The target is a CesT family type III secretion system chaperone from Paraburkholderia strydomiana.

Target sequence: MDIDYYRPLIEALCATVGLPDADHMLDKRLIKVEGFDIRLDHFNDDTGLHIVFELGAVAPERMLDMYRLMLEANVLVYAQDKAQLGVDRGTGNSVLLVRAELPELTGETLADLLAHYAKHGRYWQQNIFRATDGQYQAVVSDASVWIRA

Starting minibinder sequence: MFKGSGDFRARVIFMILILSRKHNFSSSDGLEALKLIKEASERGEDSEEDVKKVMRKFVEEKQ

Predicted starting complex, target first:
């Protein structure tokens, strides 16, 4: 690919959010937004930016149930947000994966996108994956109440 | 696309999923529910109360 969309975008992001060193971010391919770890992957022959939000591991005893939940949820997550839940084979962590097109992004729209999906991923992390059984059942009970009023 | 904060949108998805399991809705039913929520949002009806009303009506119509 003759046009480098990635470096100028990361420079613009850094300028937008006040980070001083785009070269460090380009080298590490990792940023932290609101305390949430985010990995950025770009392939030289693709205009796609793959943004990976690390949601953490699911306890082994819950894996079957939670992974099934993630598969069911993906139909809706894709339809609503063009994103998907998954598992990173190397770390075993659950992830939220988003693909964006580099030529369509600015530093400002990328910053907005990162903040938006960080909040989305944090919901899954805090209320579902890392929740105690009691916390999880409270979330399930809340969903049931939505239609009984 | 339904407008709302990322965490609210995730909560709506989870609610649809839990209700789908409880009421034995198909994936197509879940997608229909999202479509109805998006349509309400386009009319400016995108509060938590508005989403609850959409989902209550949706569940009632499927029974």
């Amino acid at each position: 690919m003759d046009i480098d969309y990635y470096r100028p975008l990361i420079e613009a992001l850094c300028a937008t959010v006040g980070l001083p060193d785009a070269d460090h971010m380009l080298d590490k391919r990792l940023i932290k937004v609101e305390g949430f770890d985010i990995r950025l992957d770009h392939f030289n022959d693709d205009t796609g930016l793959h943004i990976v939000f690390e949601l953490g591991a699911v306890a082994p005893e819950r894996m079957l149930d939670m992974y099934r939940l993630m598969l069911e949820a993906n139909v809706l997550v894709y339809a609503q947000d063009k994103a998907q839940l998954g598992v990173d084979r190397g770390t075993g962590n659950s992830v939220l994966l988003v693909r964006a097109e580099l030529p369509e992004l600015t530093g400002e729209t990328l910053a907005d996108l990162l903040a938006h999906y960080a909040k989305h991923g944090r919901y899954w992390q805090q209320n579902i994956f890392r929740a105690t059984d009691g916390q999880y059942q409270a979330v399930v009970s809340d969903a049931s109440v939505w239609i009984r009023a | 696309m339904f407008k709302g904060s990322g965490d609210f949108r995730a909560r709506v998805i989870f609610m649809i999923l839990i209700l789908s399991r409880k009421h034995n809705f198909s994936s197509s039913d879940g997608l229909e529910a999202l479509k109805l929520i998006k349509e309400a949002s386009e009319r400016g009806e995108d509060s938590e109360e508005d989403v609850k009303k959409v989902m209550r009506k949706f569940v009632e119509e499927k029974q």

All structures and effects on binding here are computed, not measured, and reflect how a prediction judges the interface.

## Variant 1: Val12Ile/Lys52Arg

The binder's Val12, in helix 1, grazes the target's Trp146, while Lys52, in helix 3, rests against it. Substituting isoleucine and arginine leaves predicted binding about the same. Arg52 keeps the tryptophan contact and Ile12 brushes the target's Gln80, so these conservative swaps seem to add little.

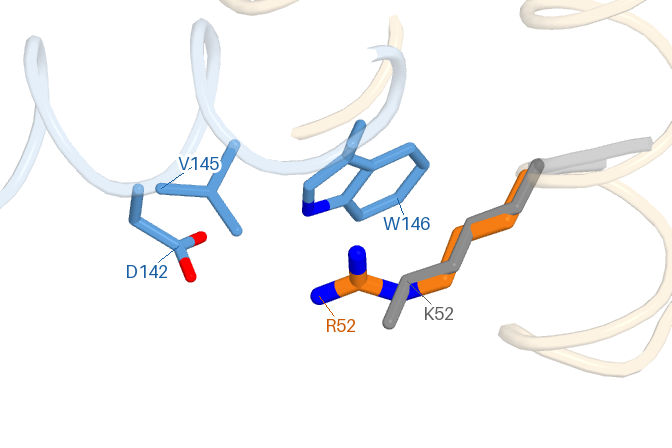
Lys52Arg, with the old side chain in gray, the new in orange, and target residues Asp142, Val145 and Trp146 in blue. Only one of the repeated predictions is pictured each time, with dashes for its possible hydrogen bonds; the text goes by what most predictions agree on, which may be fewer bonds.

## Variant 2: Ile16Leu

Ile16, in helix 1, lies against the target's Leu76. The predicted effect of leucine is neutral. It touches Leu76 only lightly, but contacts appear elsewhere, including a hydrogen bond from binder Glu48 to target Trp146, and may compensate.

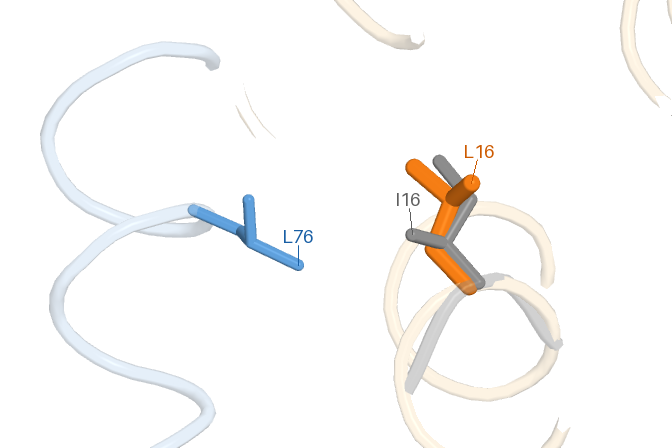
Ile16Leu beside the target's Leu76.

## Variant 3: Arg21Glu

This edit reverses the charge of a helix 1 residue that forms a salt bridge with the target's Glu72. Computed binding hardly changes. Glu21 makes no lasting target contact, suggesting that the starting design can do without the bridge.

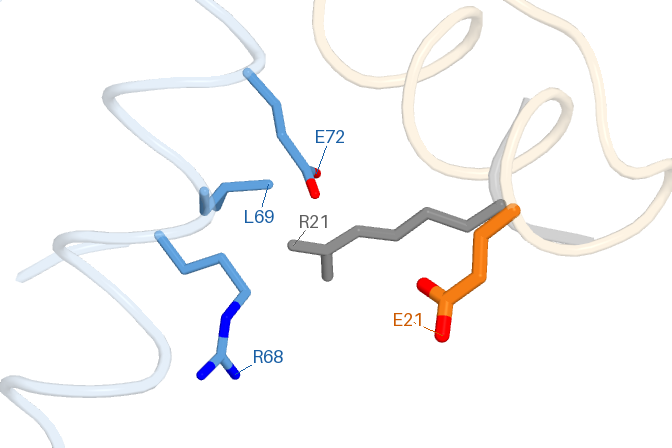
Arg21Glu with target residues Arg68, Leu69 and Glu72.

## Variant 4: Phe14Lys/Val51Ala

Phe14, in helix 1, sits among the target's Leu69, Ile128, Tyr136, Val139 and Val140, and Val51, in helix 3, meets its Trp146. The variant is predicted to bind far worse. It cannot be placed reliably, so its contacts are unknown. Burying lysine's charge in a hydrophobic pocket is a likely cost, though shortening Val51 may also contribute.

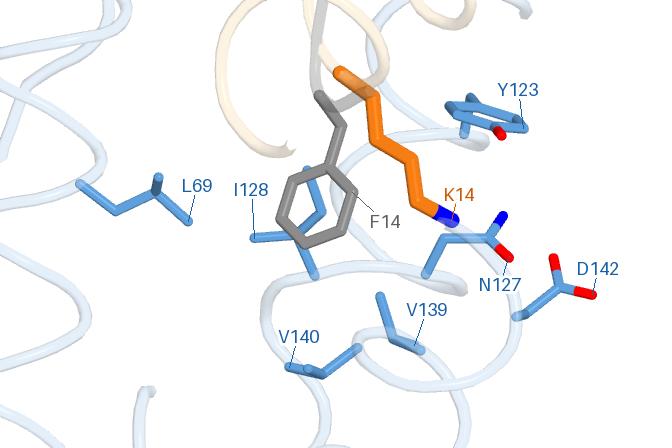
Phe14Lys among target residues including Leu69, Ile128, Val139 and Val140.

## Variant 5: Ile13Trp/Met15Phe

In helix 1, Ile13 contacts the target's Leu76, Val77 and Gln80, and Met15 its Ala143 and Trp146. Making both aromatic is computed to be strongly unfavorable. No dependable bound arrangement emerges. The rigid rings may be too bulky for this closely fitted helix, but neither edit can be singled out.

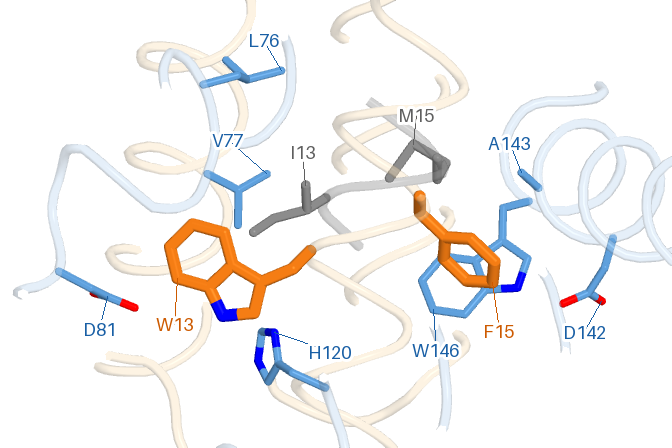
Ile13Trp/Met15Phe with target residues including Leu76, Val77, Ala143 and Trp146.

## Variant 6: Ser27Phe

Ser27, in helix 2, only just reaches the target's Val75. With phenylalanine there, the predicted effect is negative. The ring does settle against Val75, so the contacts alone do not explain the loss.

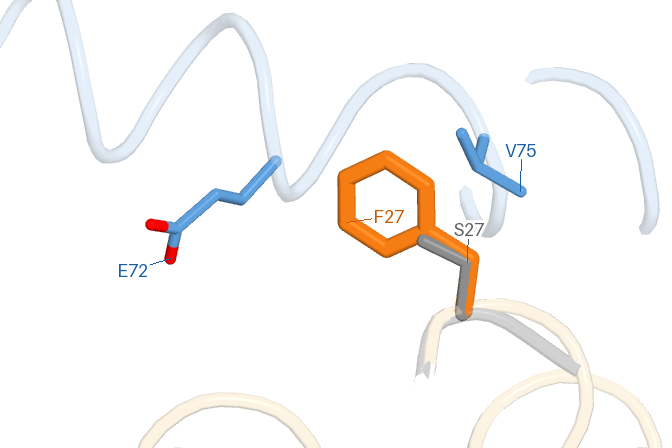
Ser27Phe near the target's Glu72 and Val75.

## Variant 7: Gly6Thr/Ser27Ala

Gly6, in helix 1, skims the target's His116, Lys119 and His120, as Ser27 does its Val75. Together the edits have a large negative predicted effect. Both new side chains engage those neighbors more closely, but binder Asp7 and Arg9 lose their packing against target Lys119 and His116, respectively. Branched threonine may crowd a spot where glycine allows a close approach, although its share is not isolated.

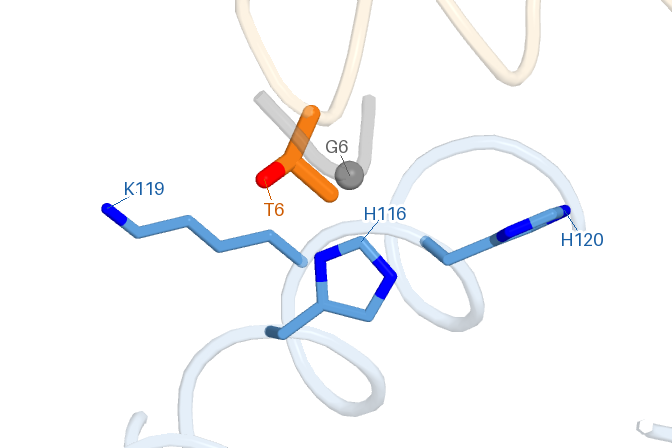
Gly6Thr with target residues His116, Lys119 and His120.

## Variant 8: Leu17Val

Leu17, in helix 1, nestles against the target's Leu69, Glu72 and Ala73. The valine version is predicted to bind better. It keeps the same partners, so the contacts offer no clear explanation; perhaps the shorter side chain lets the helix seat more comfortably. Leu17Val is carried forward, and this variant replaces the starting sequence as the best design so far.

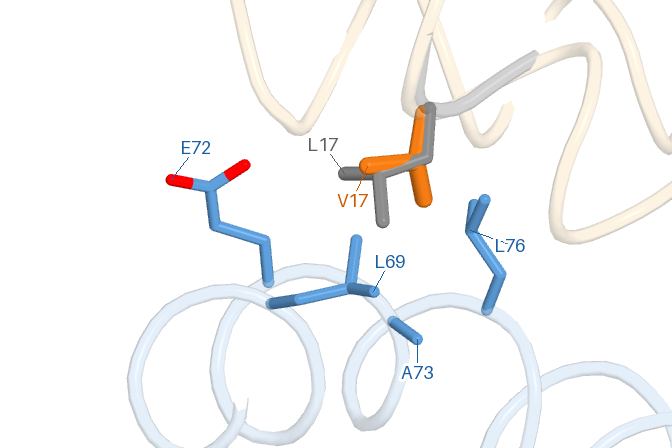
Leu17Val with target residues Leu69, Glu72, Ala73 and Leu76.

## Variant 9: Arg9Lys

Arg9, in helix 1, forms a salt bridge with the target's Asp81 and a hydrogen bond with its His116. Lysine makes little difference to predicted binding. It drops the hydrogen bond but retains the bridge and the packing against His116, suggesting that a long, positive side chain is enough.

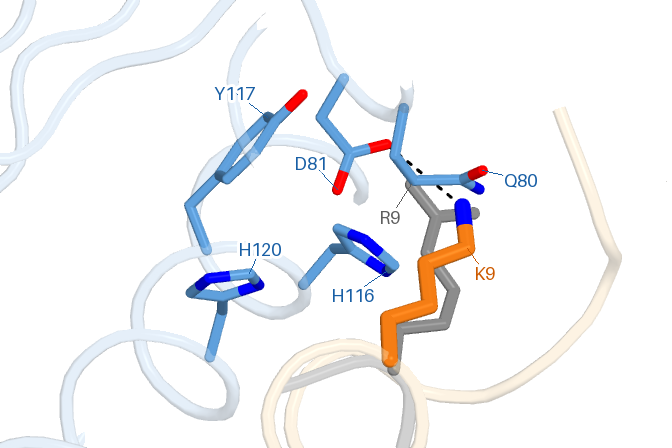
Arg9Lys with target residues including Gln80, Asp81 and His116.

## Variant 10: Asp7Glu

Asp7, early in helix 1, leans on the target's Lys119. Lengthening it to glutamate is computed to be neutral. Glu7 lies against the target's Tyr123 instead, apparently an even trade.

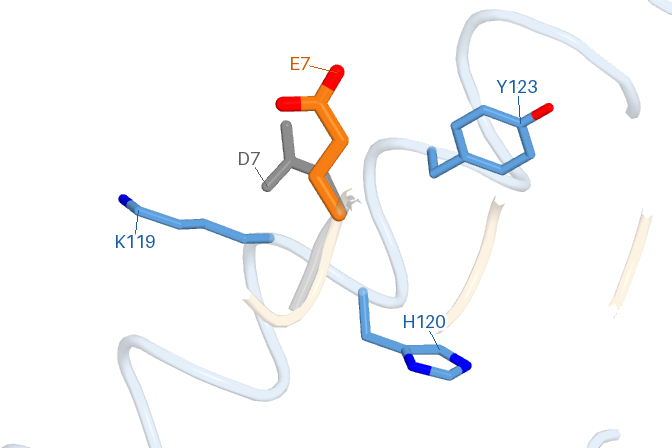
Asp7Glu near the target's Lys119, His120 and Tyr123.

## Variant 11: Ser5Asn

Ser5, in the loop before helix 1, has only glancing contact with the target's His116. Predicted binding holds steady with asparagine. The contact remains marginal, which probably explains the tolerance, and losing a hydrogen bond from binder Arg56 to the backbone of target Trp146 has no evident cost.

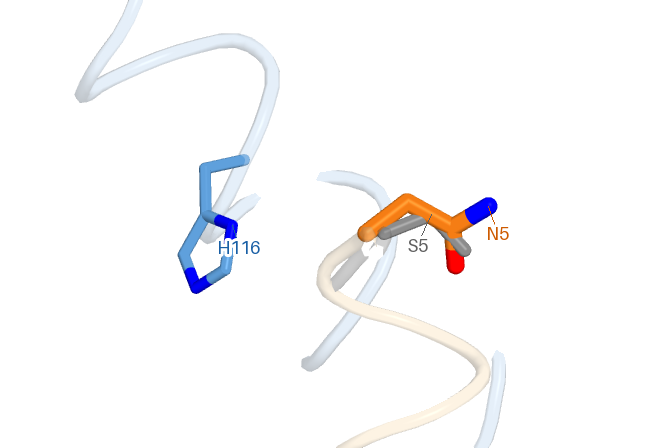
Ser5Asn beside the target's His116.

## Variant 12: Asp7Glu/Arg21Lys

Both edits preserve charge, at Asp7 against the target's Lys119 and at Arg21, bridged to its Glu72. The pair is predicted to bind worse. Glu7 again moves to the target's Tyr123, while Lys21 finds no stable partner. Since Asp7Glu alone is neutral, Arg21Lys is the likelier cause. The lost bridge is not a full explanation, given the neutral Arg21Glu, though it may matter more once the binder carries Val17.

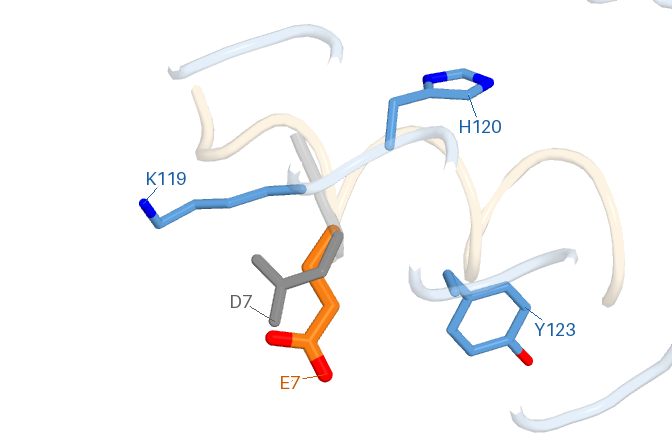
Asp7Glu with target residues Lys119, His120 and Tyr123.

## Variant 13: Asp7Asn/Met55Gly

Asp7 contacts the target's Lys119, and Met55, in helix 3, grazes its Ile147. This combination is computed to be unfavorable. Both new residues touch the target only faintly. Binder Phe2 gains contacts, but Arg9 loses its hydrogen bond to target His116, and Arg11 its hold on target Asp142 and Trp146. Glycine may loosen helix 3, although removing the charge at position 7 could also matter.

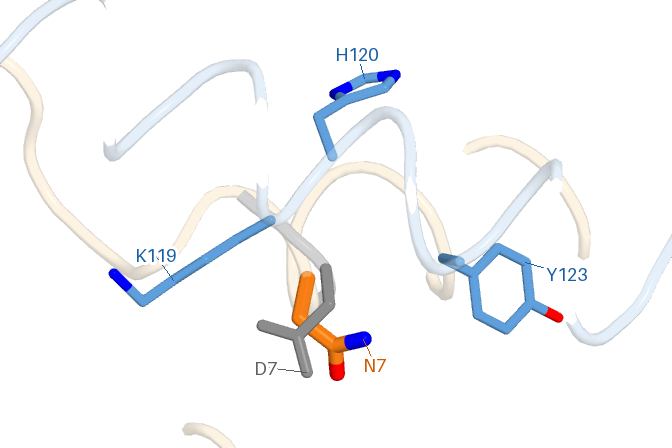
Asp7Asn near the target's Lys119, His120 and Tyr123.

## Variant 14: Arg21Leu

Here a hydrophobic residue replaces the arginine paired with the target's Glu72. The predicted effect is negative. Leu21 scarcely reaches Glu72 and cannot pair with its charge. As with lysine, this suggests the bridge is useful alongside binder Val17, even though the starting design tolerates its loss.

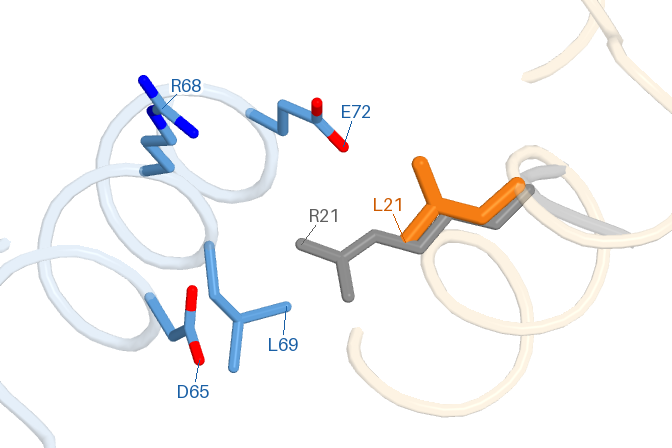
Arg21Leu with target residues Asp65, Arg68, Leu69 and Glu72.

## Variant 15: Ala10Ser

Ala10, in helix 1, fits against the target's His120 and Tyr123. Serine is predicted to bind about equally well. It stays against Tyr123 and forms hydrogen bonds to target His120 and Trp124, which may only repay the cost of taking a hydroxyl out of water.

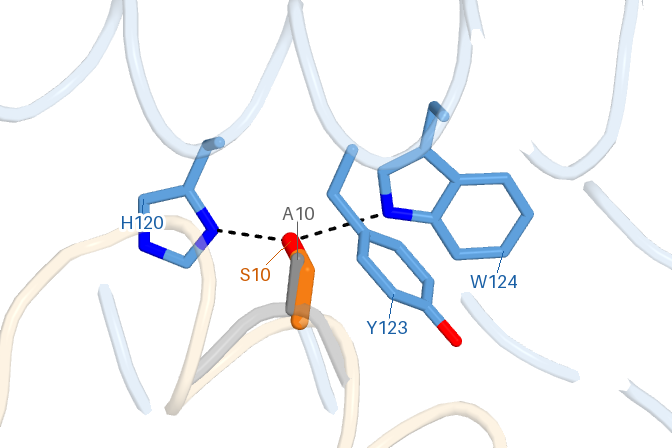
Ala10Ser among the target's His120, Tyr123 and Trp124.

## Variant 16: Asp7Phe

An aromatic ring replaces the aspartate lying against the target's Lys119. Computed binding is essentially unchanged. Phe7 spreads over target Lys119, Arg122 and Tyr123, so extra packing at this spot appears to bring little.

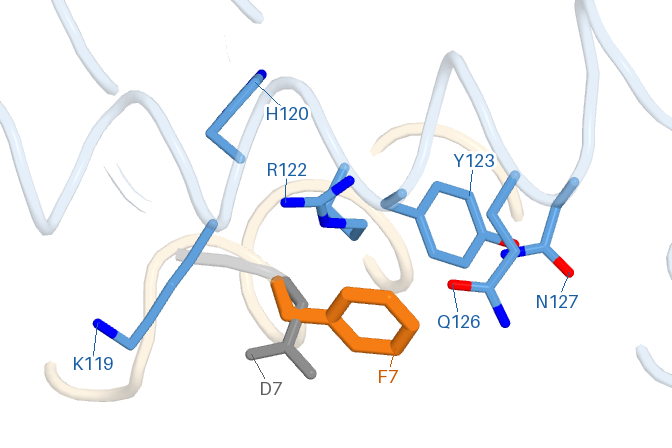
Asp7Phe with target residues including Lys119, Arg122 and Tyr123.

## Variant 17: Met15Leu

Met15 rests on the target's Ala143 and Trp146. Changing it to leucine has no appreciable predicted effect. Both contacts persist, consistent with a site that accepts either medium-sized hydrophobic side chain.

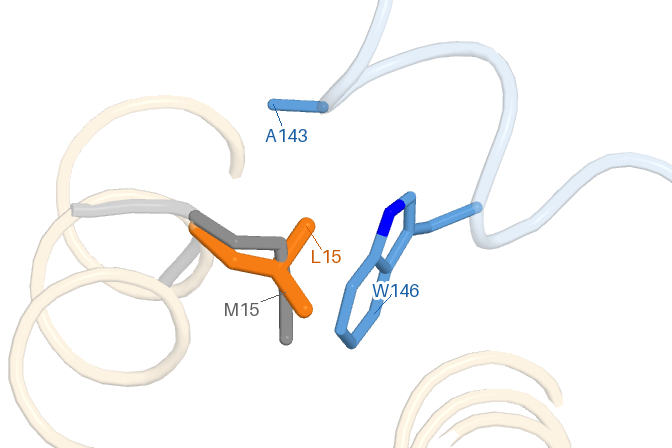
Met15Leu beside the target's Ala143 and Trp146.

## Variant 18: Leu34Trp

Leu34, in helix 2, covers the target's Leu76 and Gln80. With tryptophan, the design is predicted to bind worse. Trp34 adds a hydrogen bond to Gln80 but gives up Leu76, and binder Arg9 loses its contacts with target His116. The large ring probably fits poorly and disturbs nearby packing.

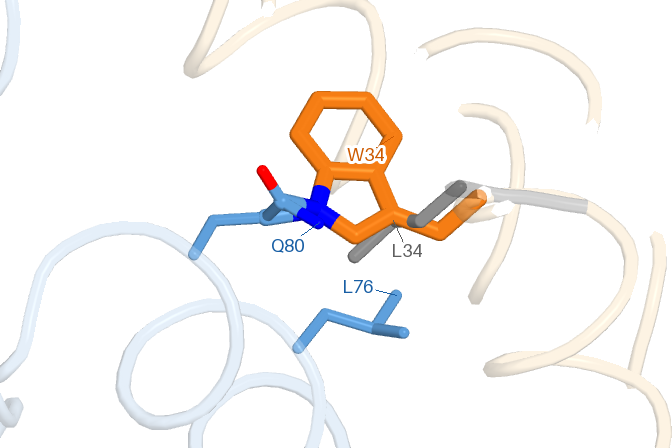
Leu34Trp with target residues Leu76 and Gln80.

## Variant 19: Gly4Met/Arg11Phe

Gly4, in the opening loop, brushes the target's His116. Arg11, in helix 1, lies against target Tyr123 and Trp146 and forms a salt bridge with Asp142. The two edits are computed to be favorable, and both are carried forward.

Phe11 gives up the bridge, keeps both aromatic partners and adds the target's Ala143. Met4 still makes only slight contact, but binder Phe2 now meets target Leu113 and His116, and binder Phe14 reaches Ala143. A ring may suit the largely nonpolar surroundings of position 11 better than a charge, while Met4 may reposition the loop. Neither edit is tested alone.

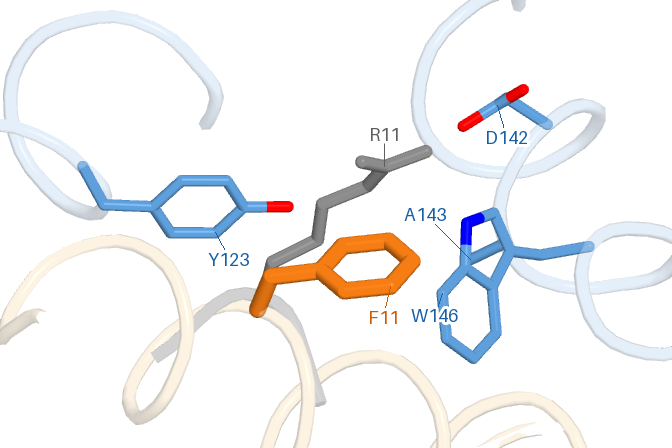
Arg11Phe with target residues Tyr123, Asp142, Ala143 and Trp146.

## The final design

The best design overall carries Gly4Met/Arg11Phe/Leu17Val. It is predicted to bind far better than the starting design, with a confidently modelled interface.

Final sequence: MFKMSGDFRAFVIFMIVILSRKHNFSSSDGLEALKLIKEASERGEDSEEDVKKVMRKFVEEKQ

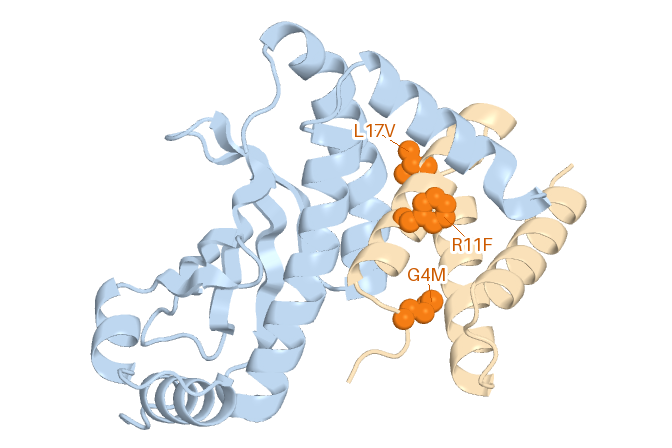
The final complex, with the target in pale blue, the binder in pale orange, and the side chains changed by Gly4Met/Arg11Phe/Leu17Val as orange spheres.

## What this target wants

The predictions favor a closely fitted hydrophobic face on binder helix 1. Phe14 fills the pocket around target Leu69, Ile128 and Val139, and Ile13 covers target Leu76 and Val77. Valine is preferred to leucine at 17, methionine or leucine serves at 15, and phenylalanine at 11 is favored together with Met4. On the flanks, binder Leu31 and Leu34 meet target Leu76, while helix 3 covers target Trp146 and Ile147.

The modelled interface accepts alanine or serine at binder position 10, and arginine or lysine at 9, facing target Asp81. Arginine at 21 is worth keeping alongside Val17. Positions 5, 7 and 16 tolerate the single edits tried, without predicted gain.

The predictions argue against large rings at binder positions 27 and 34. The steepest computed losses come from Phe14Lys/Val51Ala, Ile13Trp/Met15Phe and Gly6Thr/Ser27Ala. Although these are paired edits, they suggest keeping charge out of the hydrophobic pocket and avoiding extra bulk where helix 1 already lies close to the target.